The target was the antitoxin HicB from Actinomycetes.

Target sequence: MNDVDRTYLVVVTREGKNWLADVPELSGAHTFSRSLSGLEQSVREVIVLAEDLPDENLAELQLDWSFDTGDRLIDATALTVRKLRARADTLAAEAAQRTADAVRLLTEHGMGVRDTAMILGISPQRVSQITGRAG

Starting minibinder sequence: SVEEELKEAKKEFKEVFKEYNRLNNKIIAMEAIMEGDEPPQKHIKEYGYPKEITLEEALKERKELKKRLKELAKKMRELAKELEEEEEEE

Modelled complex:
Amino acid sequence: MNDVDRTYLVVVTREGKNWLADVPELSGAHTFSRSLSGLEQSVREVIVLAEDLPDENLAELQLDWSFDTGDRLIDATALTVRKLRARADTLAAEAAQRTADAVRLLTEHGMGVRDTAMILGISPQRVSQITGRAG
Amino acid sequence: SVEEELKEAKKEFKEVFKEYNRLNNKIIAMEAIMEGDEPPQKHIKEYGYPKEITLEEALKERKELKKRLKELAKKMRELAKELEEEEEEE
């Protein structure tokens, strides 16, 4: 769905034991929870309802979390870690795709499964899974 | 007209959504109070302390408001489609 590419900003602040969320793009969408997981669920439900999306889209919503705990070091550290983890996920997906492309290229040129595996640094089982020749 | 009906449905959707959101936040506050927690002061200032309705009544009303929002959304989708068909004849 094209709408799953839409990213909603969620601004999170802390008051005592509570996390409070605001979704600036949705007027009046404020909520709170003792836990960030409960907060996330509430935010996702409000967005799905406000945008008239199927309930199946709850997990697919892209949220851009901005945390303001009142501690600059904590907030900056968390942002850095989140960015690094997102980058790592992207690189893993790219490596998997490029690996599959390489396996197909090498085997189409007549290279055997074990040789392909050794050249690319993956298991022969992984090569067979990509080509569908395990069988 | 289809345009006027669509505009009115959109207006009602926004009004019901505000009501749904106020009630939903009161329910969250009521649940926090039942667990021995205090709702945030910002929340109490925005929505008031939840006093005049039981949690059971609030949950029932929230369900009805959600149903109404889905009905309005469906009506808006149908009206938007009709408007597109009228414009295609031109």

All structures and binding effects described here are computed estimates, which only experiments could confirm.

The first variant, K42->R, was predicted to leave binding about the same. In the binder's second helix, arginine lay against target L20 as lysine had and added a salt bridge to target D22, while binder Y47 gained a hydrogen bond to target H30. These polar contacts may have done little more than repay the cost of shedding water. The starting sequence remained the working design.

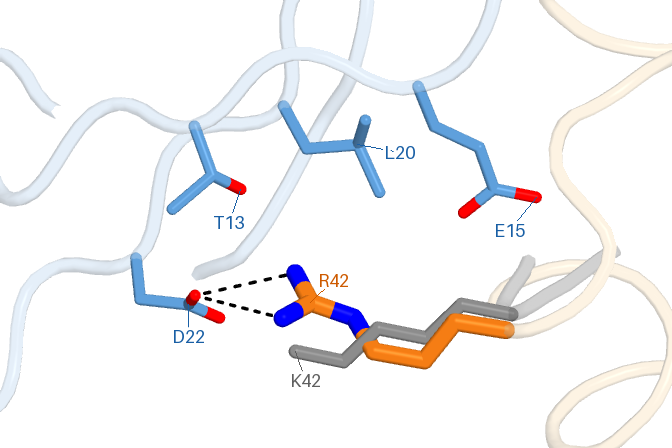
K42->R beside target E15, L20 and D22, with the old side chain in gray, the new one in orange and target residues in blue. The close-ups each come from a single predicted structure, whose polar contacts are dashed; some don't hold up in repeat predictions, and the text doesn't count them.

E38->H + P40->Y was computed to be unfavorable and was not kept. In this binder loop, the backbone of E38 had hydrogen-bonded to target N18, and P40 had nestled among target E15, N18, L20 and F32. The variant had no reliable bound arrangement. Trading a compact, rigid proline for tyrosine may have disturbed the fit, though the two changes could not be separated.

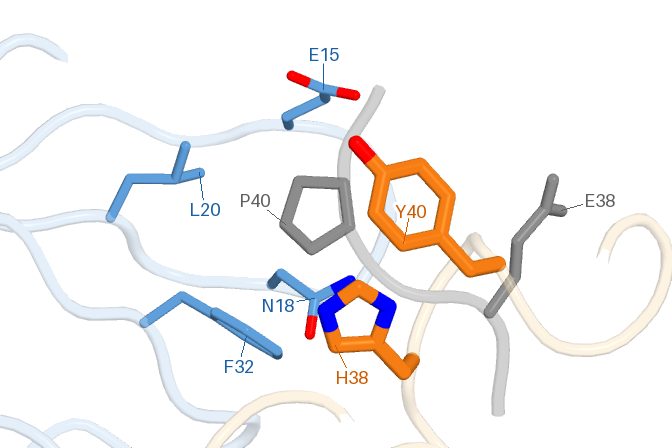
E38->H + P40->Y, laid onto the earlier design's pose, near target E15, N18, L20 and F32.

N21->F + Y49->F was predicted to impair binding and was also set aside. N21, in the binder's first helix, had hydrogen-bonded to the backbone of target G28, whereas the binder's loop residue Y49 had no lasting target contact. The variant could not be placed with confidence. Phenylalanine cannot replace an amide's hydrogen bond, making position 21 the likelier cause.

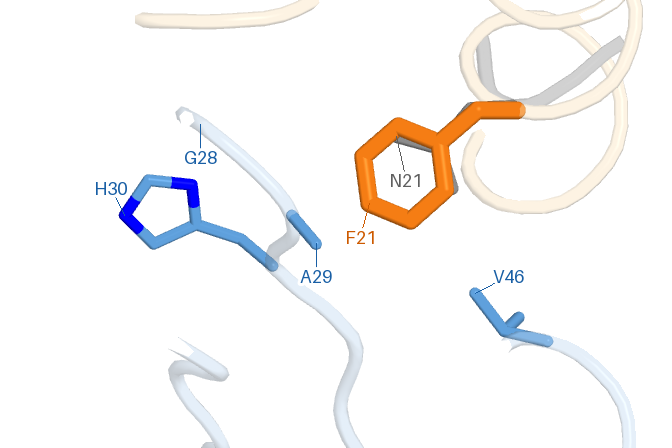
N21->F near target G28, A29, H30 and V46.

A29->V was computed to be roughly neutral and was not adopted. Both side chains reached from the first helix to target F32, so the extra methyl groups found no new partner. Elsewhere, binder K66 met target L49, while binder P40 lost touch with target E15.

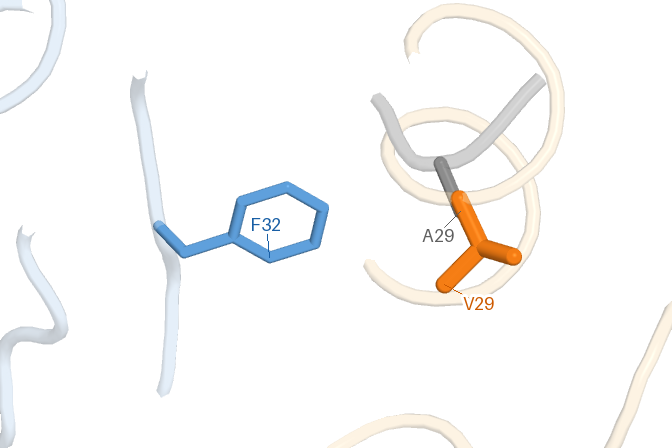
A29->V beside target F32.

F13->Y + E46->M was predicted to improve binding and became the working design. F13, in the first helix, had only grazed target L49 and A50. Tyrosine, with its added hydroxyl, hydrogen-bonded to the L49 backbone and rested against target D52. In the second helix, methionine lay against target H30, where glutamate had found no steady partner. Binder F17 also reached L49, while binder A73 drew away from D52. Either change could have supplied the gain.

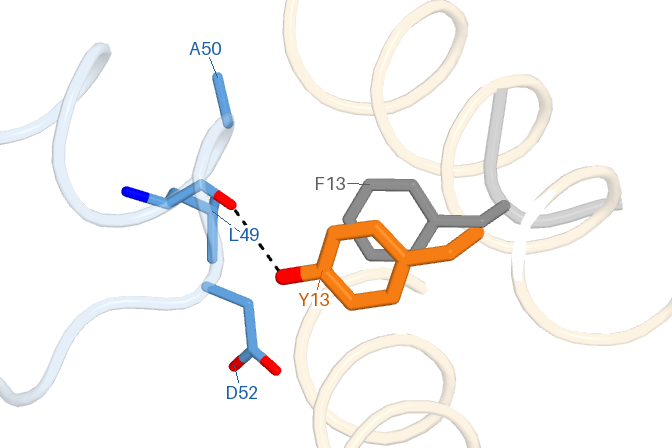
F13->Y near target L49, A50 and D52.

P40->K + M46->I was computed to be strongly unfavorable, and the working design stood. With no dependable model of the complex, the cause could only be inferred. A flexible, charged lysine seemed a poor substitute for proline against target L20 and F32, and branched isoleucine may have lacked methionine's reach toward target H30.

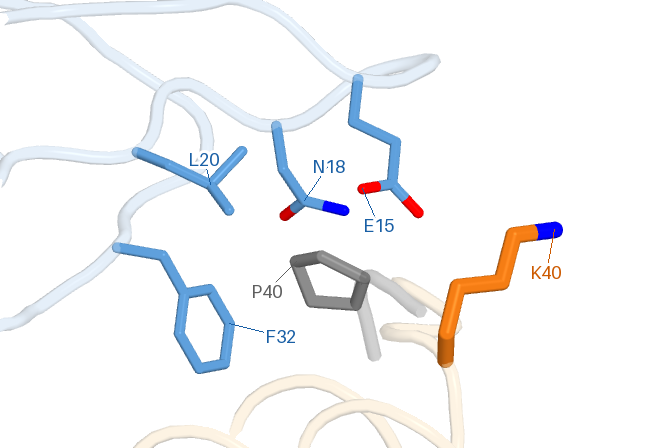
P40->K, laid onto the earlier design's pose, near target E15, N18, L20 and F32.

The loop change D37->H was predicted to improve binding and was carried forward. Aspartate had formed a salt bridge with target R34, whereas histidine packed against that residue, and binder A32 came into contact with target F32. Arginine offers a flat surface as well as a charge, and a ring lying against it may be worth more than an ion pair competing with water.

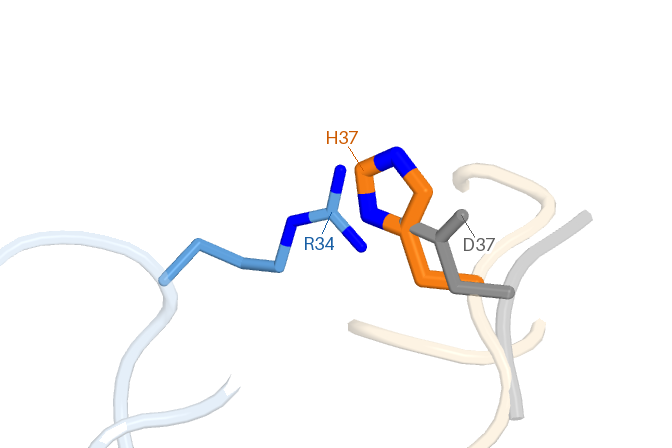
D37->H beside target R34.

Y13->M was predicted to impair binding, so tyrosine stayed. Methionine merely brushed target L49 and A50, giving up the backbone hydrogen bond and the contact with target D52, and binder F17 slipped off L49. New contacts from binder P39 to target F32 and binder A73 to D52 did not compensate. Together with the earlier phenylalanine, this suggested that position 13 benefited from a hydroxyl-bearing ring.

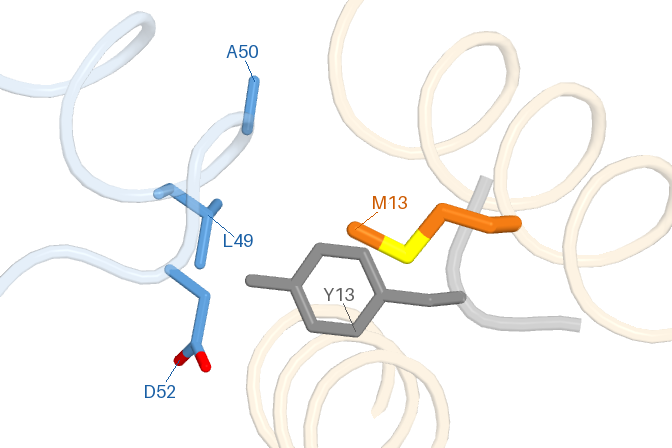
Y13->M near target L49, A50 and D52.

For L69->Y, in the binder's third helix, the computed effect was strongly unfavorable, and leucine was retained. Both residues packed against target L49, so the contacts did not explain the loss. The larger ring may have been hard to accommodate where leucine already fitted.

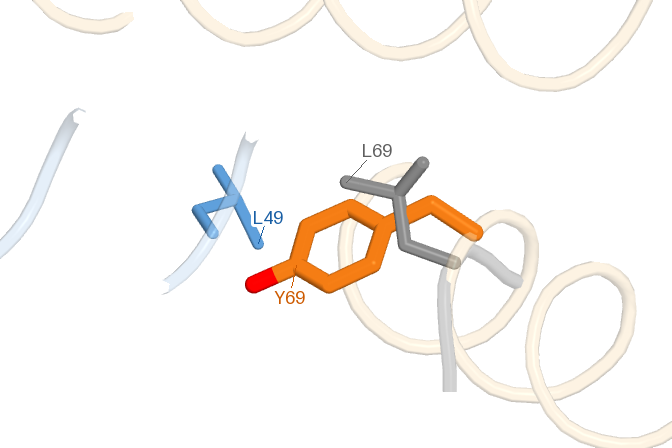
L69->Y beside target L49.

R77->E was predicted to impair binding and was dropped. Arginine had extended from the third helix to form a salt bridge with target D52, while glutamate made no stable target contact. Reversing the charge removed that attraction and probably added repulsion from the aspartate.

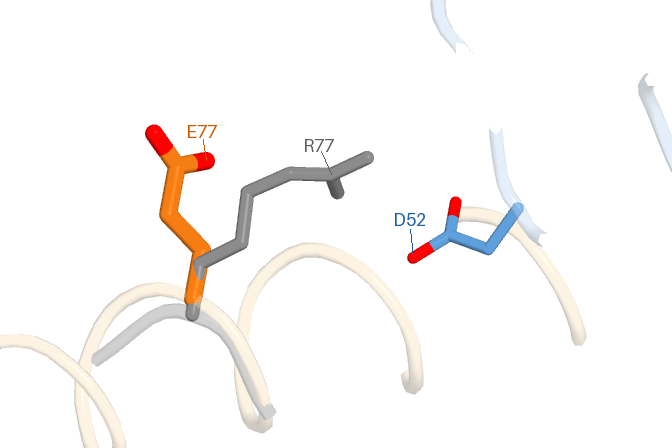
R77->E near target D52.

A73->L + R77->K was computed to be strongly unfavorable and was likewise discarded. Binder A73 had sat just within reach of target D52, next to the R77 salt bridge, and the variant had no trustworthy placement. Leucine may have crowded this spot, or lysine may have matched the carboxylate less well than arginine did. Keeping the positive charge was not enough in this combination.

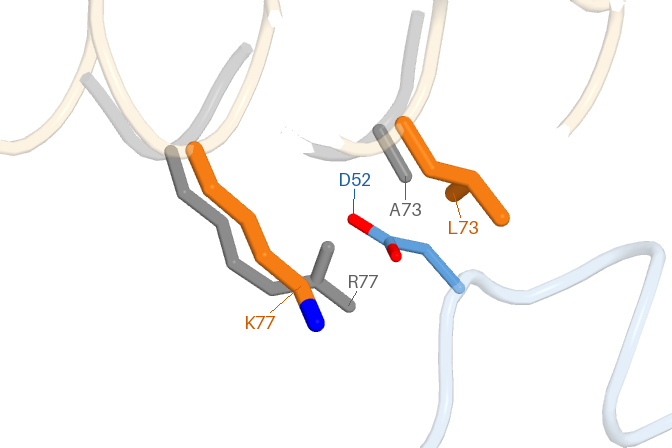
A73->L + R77->K near target D52.

N21->L + H37->D was predicted to impair binding severely, leaving the working design unchanged. No convincing complex emerged. Restoring aspartate undid the earlier gain at target R34, but D37 had previously been compatible with a defined interface. Suspicion therefore fell also on leucine, which resembles asparagine in size but cannot make its hydrogen bond to the backbone of target G28.

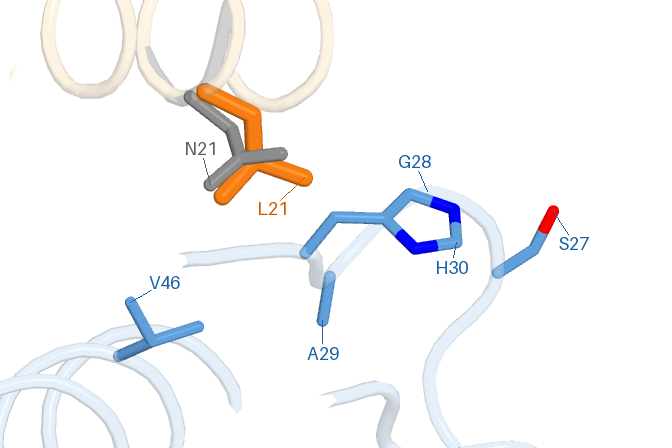
N21->L near target S27, G28, A29, H30 and V46.

A29->M + A73->G was computed to be favorable, and both changes entered the working design. Binder A29 had by then been only skimming target F32. Methionine packed against the ring, while G73, like alanine, stayed at the fringe of target D52. Binder H43 also gained contacts with target L20, H30 and T31. A long, adaptable side chain may have fitted F32 better than alanine or valine, but the glycine could have contributed too.

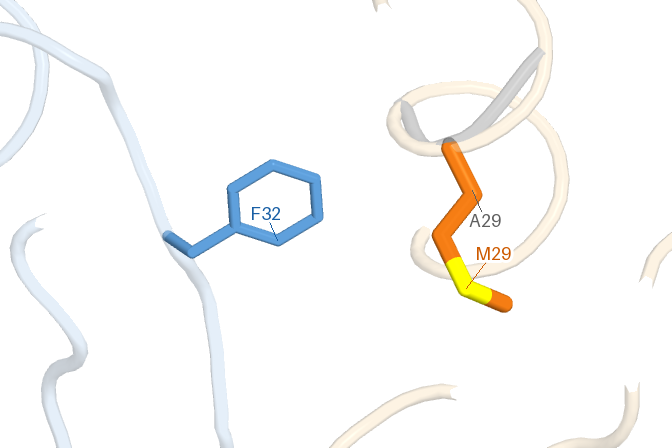
A29->M beside target F32.

Y20->P + L69->F was predicted to impair binding greatly and was not retained. Both binder positions touched target L49 before and after, so the contacts gave no explanation. Proline lacks the backbone NH needed within a helix and may have distorted the first one, while phenylalanine may have shared tyrosine's difficulty at position 69.

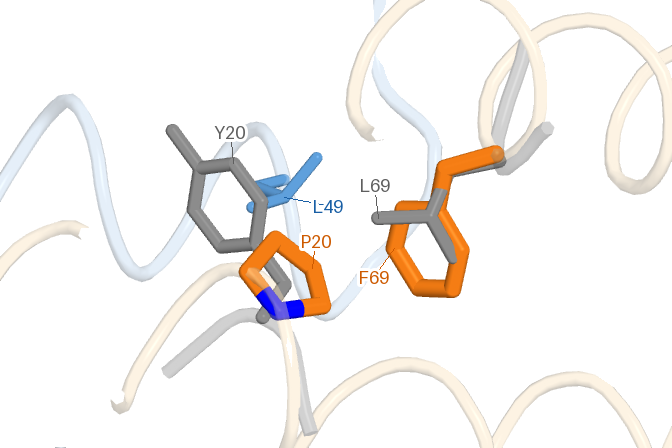
Y20->P + L69->F near target L49.

P40->H + M46->H was computed to be highly unfavorable and was left behind. The changes replaced the proline against the target's strands and the methionine against target H30 with more polar rings, and the bound arrangement became uncertain. Tyrosine, lysine and histidine at position 40 had now all accompanied this result, implicating the loss of proline, although each came with a second change.

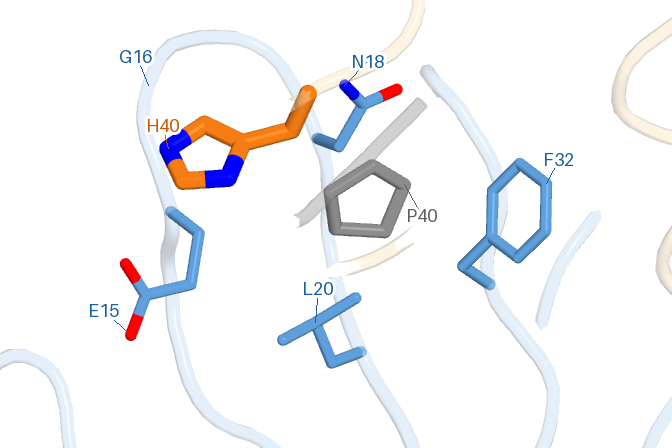
P40->H near target E15, G16, N18, L20 and F32.

K70->A was predicted to make little difference to binding and was not taken up. From the third helix, lysine had made only glancing contact with target L49 and D55, and alanine made none that persisted. The nearby opposite charge apparently contributed little.

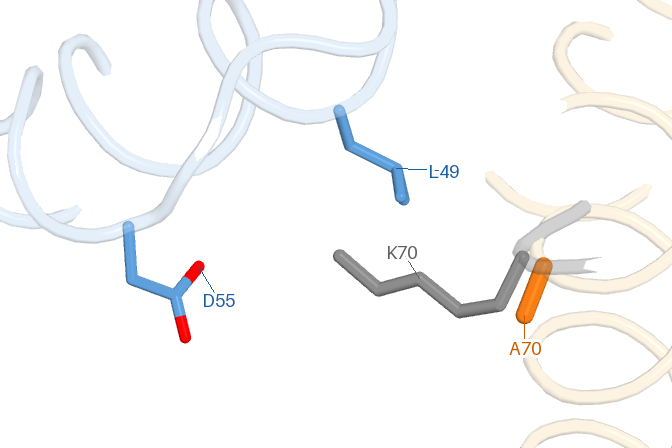
K70->A near target L49 and D55.

I28->K, in the first helix, was predicted to improve binding and was kept. Isoleucine had packed against target F32. Lysine preserved that contact and added a hydrogen bond to the F32 backbone, plausibly using both its hydrocarbon stem and its amino tip. Binder F17 gained contact with target V46, and binder K18 hydrogen-bonded to target S27, although binder A32 left F32 and binder H43 left target L20.

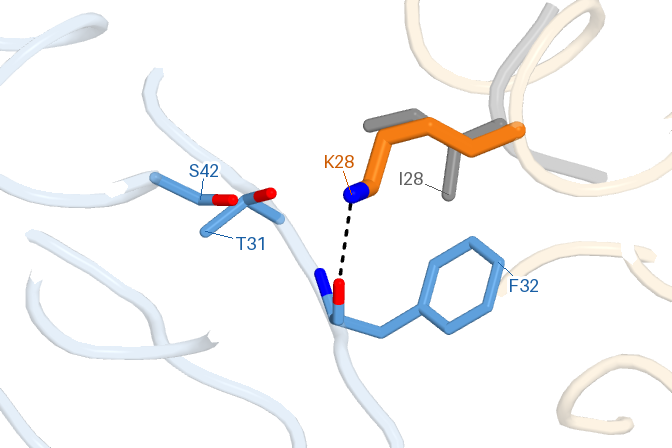
I28->K near target T31, F32 and S42.

The best design overall carried F13->Y + I28->K + A29->M + D37->H + E46->M + A73->G. It was predicted to bind far better than the starting minibinder, with a confidently modelled interface.

Final minibinder sequence: SVEEELKEAKKEYKEVFKEYNRLNNKIKMMEAIMEGHEPPQKHIKMYGYPKEITLEEALKERKELKKRLKELGKKMRELAKELEEEEEEE

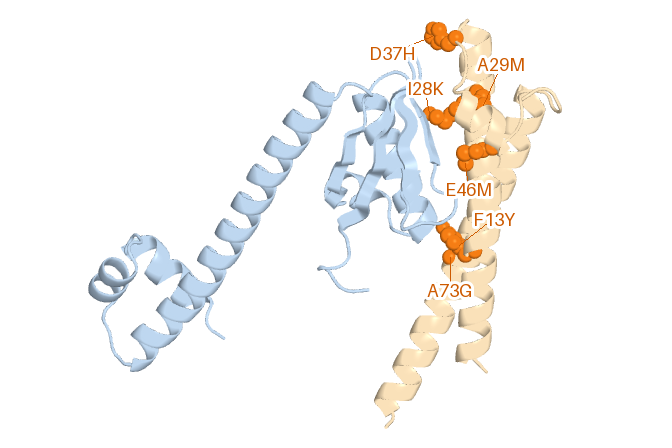
The whole final complex, with the target in pale blue, the binder in pale orange and side chains that differ from the start as orange spheres.

Against this target, the predictions favored close nonpolar packing combined with hydrogen bonds to the target's backbone. Around the target's helical V46, L49 and A50, binder F17, Y20 and L69 supplied the packing, with leucine preferred to an aromatic ring at position 69. Binder Y13 bonded to the L49 backbone, and R77 supplied a positive partner for target D52. Along target G28 to F32, the small amides of binder N21 and N25 and the long side chain of K28 satisfied backbone groups, while binder M29, H43 and M46 covered target F32 and H30. In the binder's loop, the favored residues were a compact proline at position 40, against target N18, L20 and F32, and histidine at position 37, against target R34.

The predictions argued against a negative charge at binder position 77, methionine at 13 and tyrosine at 69. With less certainty, because the changes came in pairs, they also discouraged replacing P40, making position 21 hydrophobic, enlarging position 73 and putting proline into the first helix. Charge pairing alone was an unreliable guide to predicted binding: the salt bridge to target D52 appeared valuable, the one to R34 was better exchanged for packing, and a new one to D22 brought no clear gain.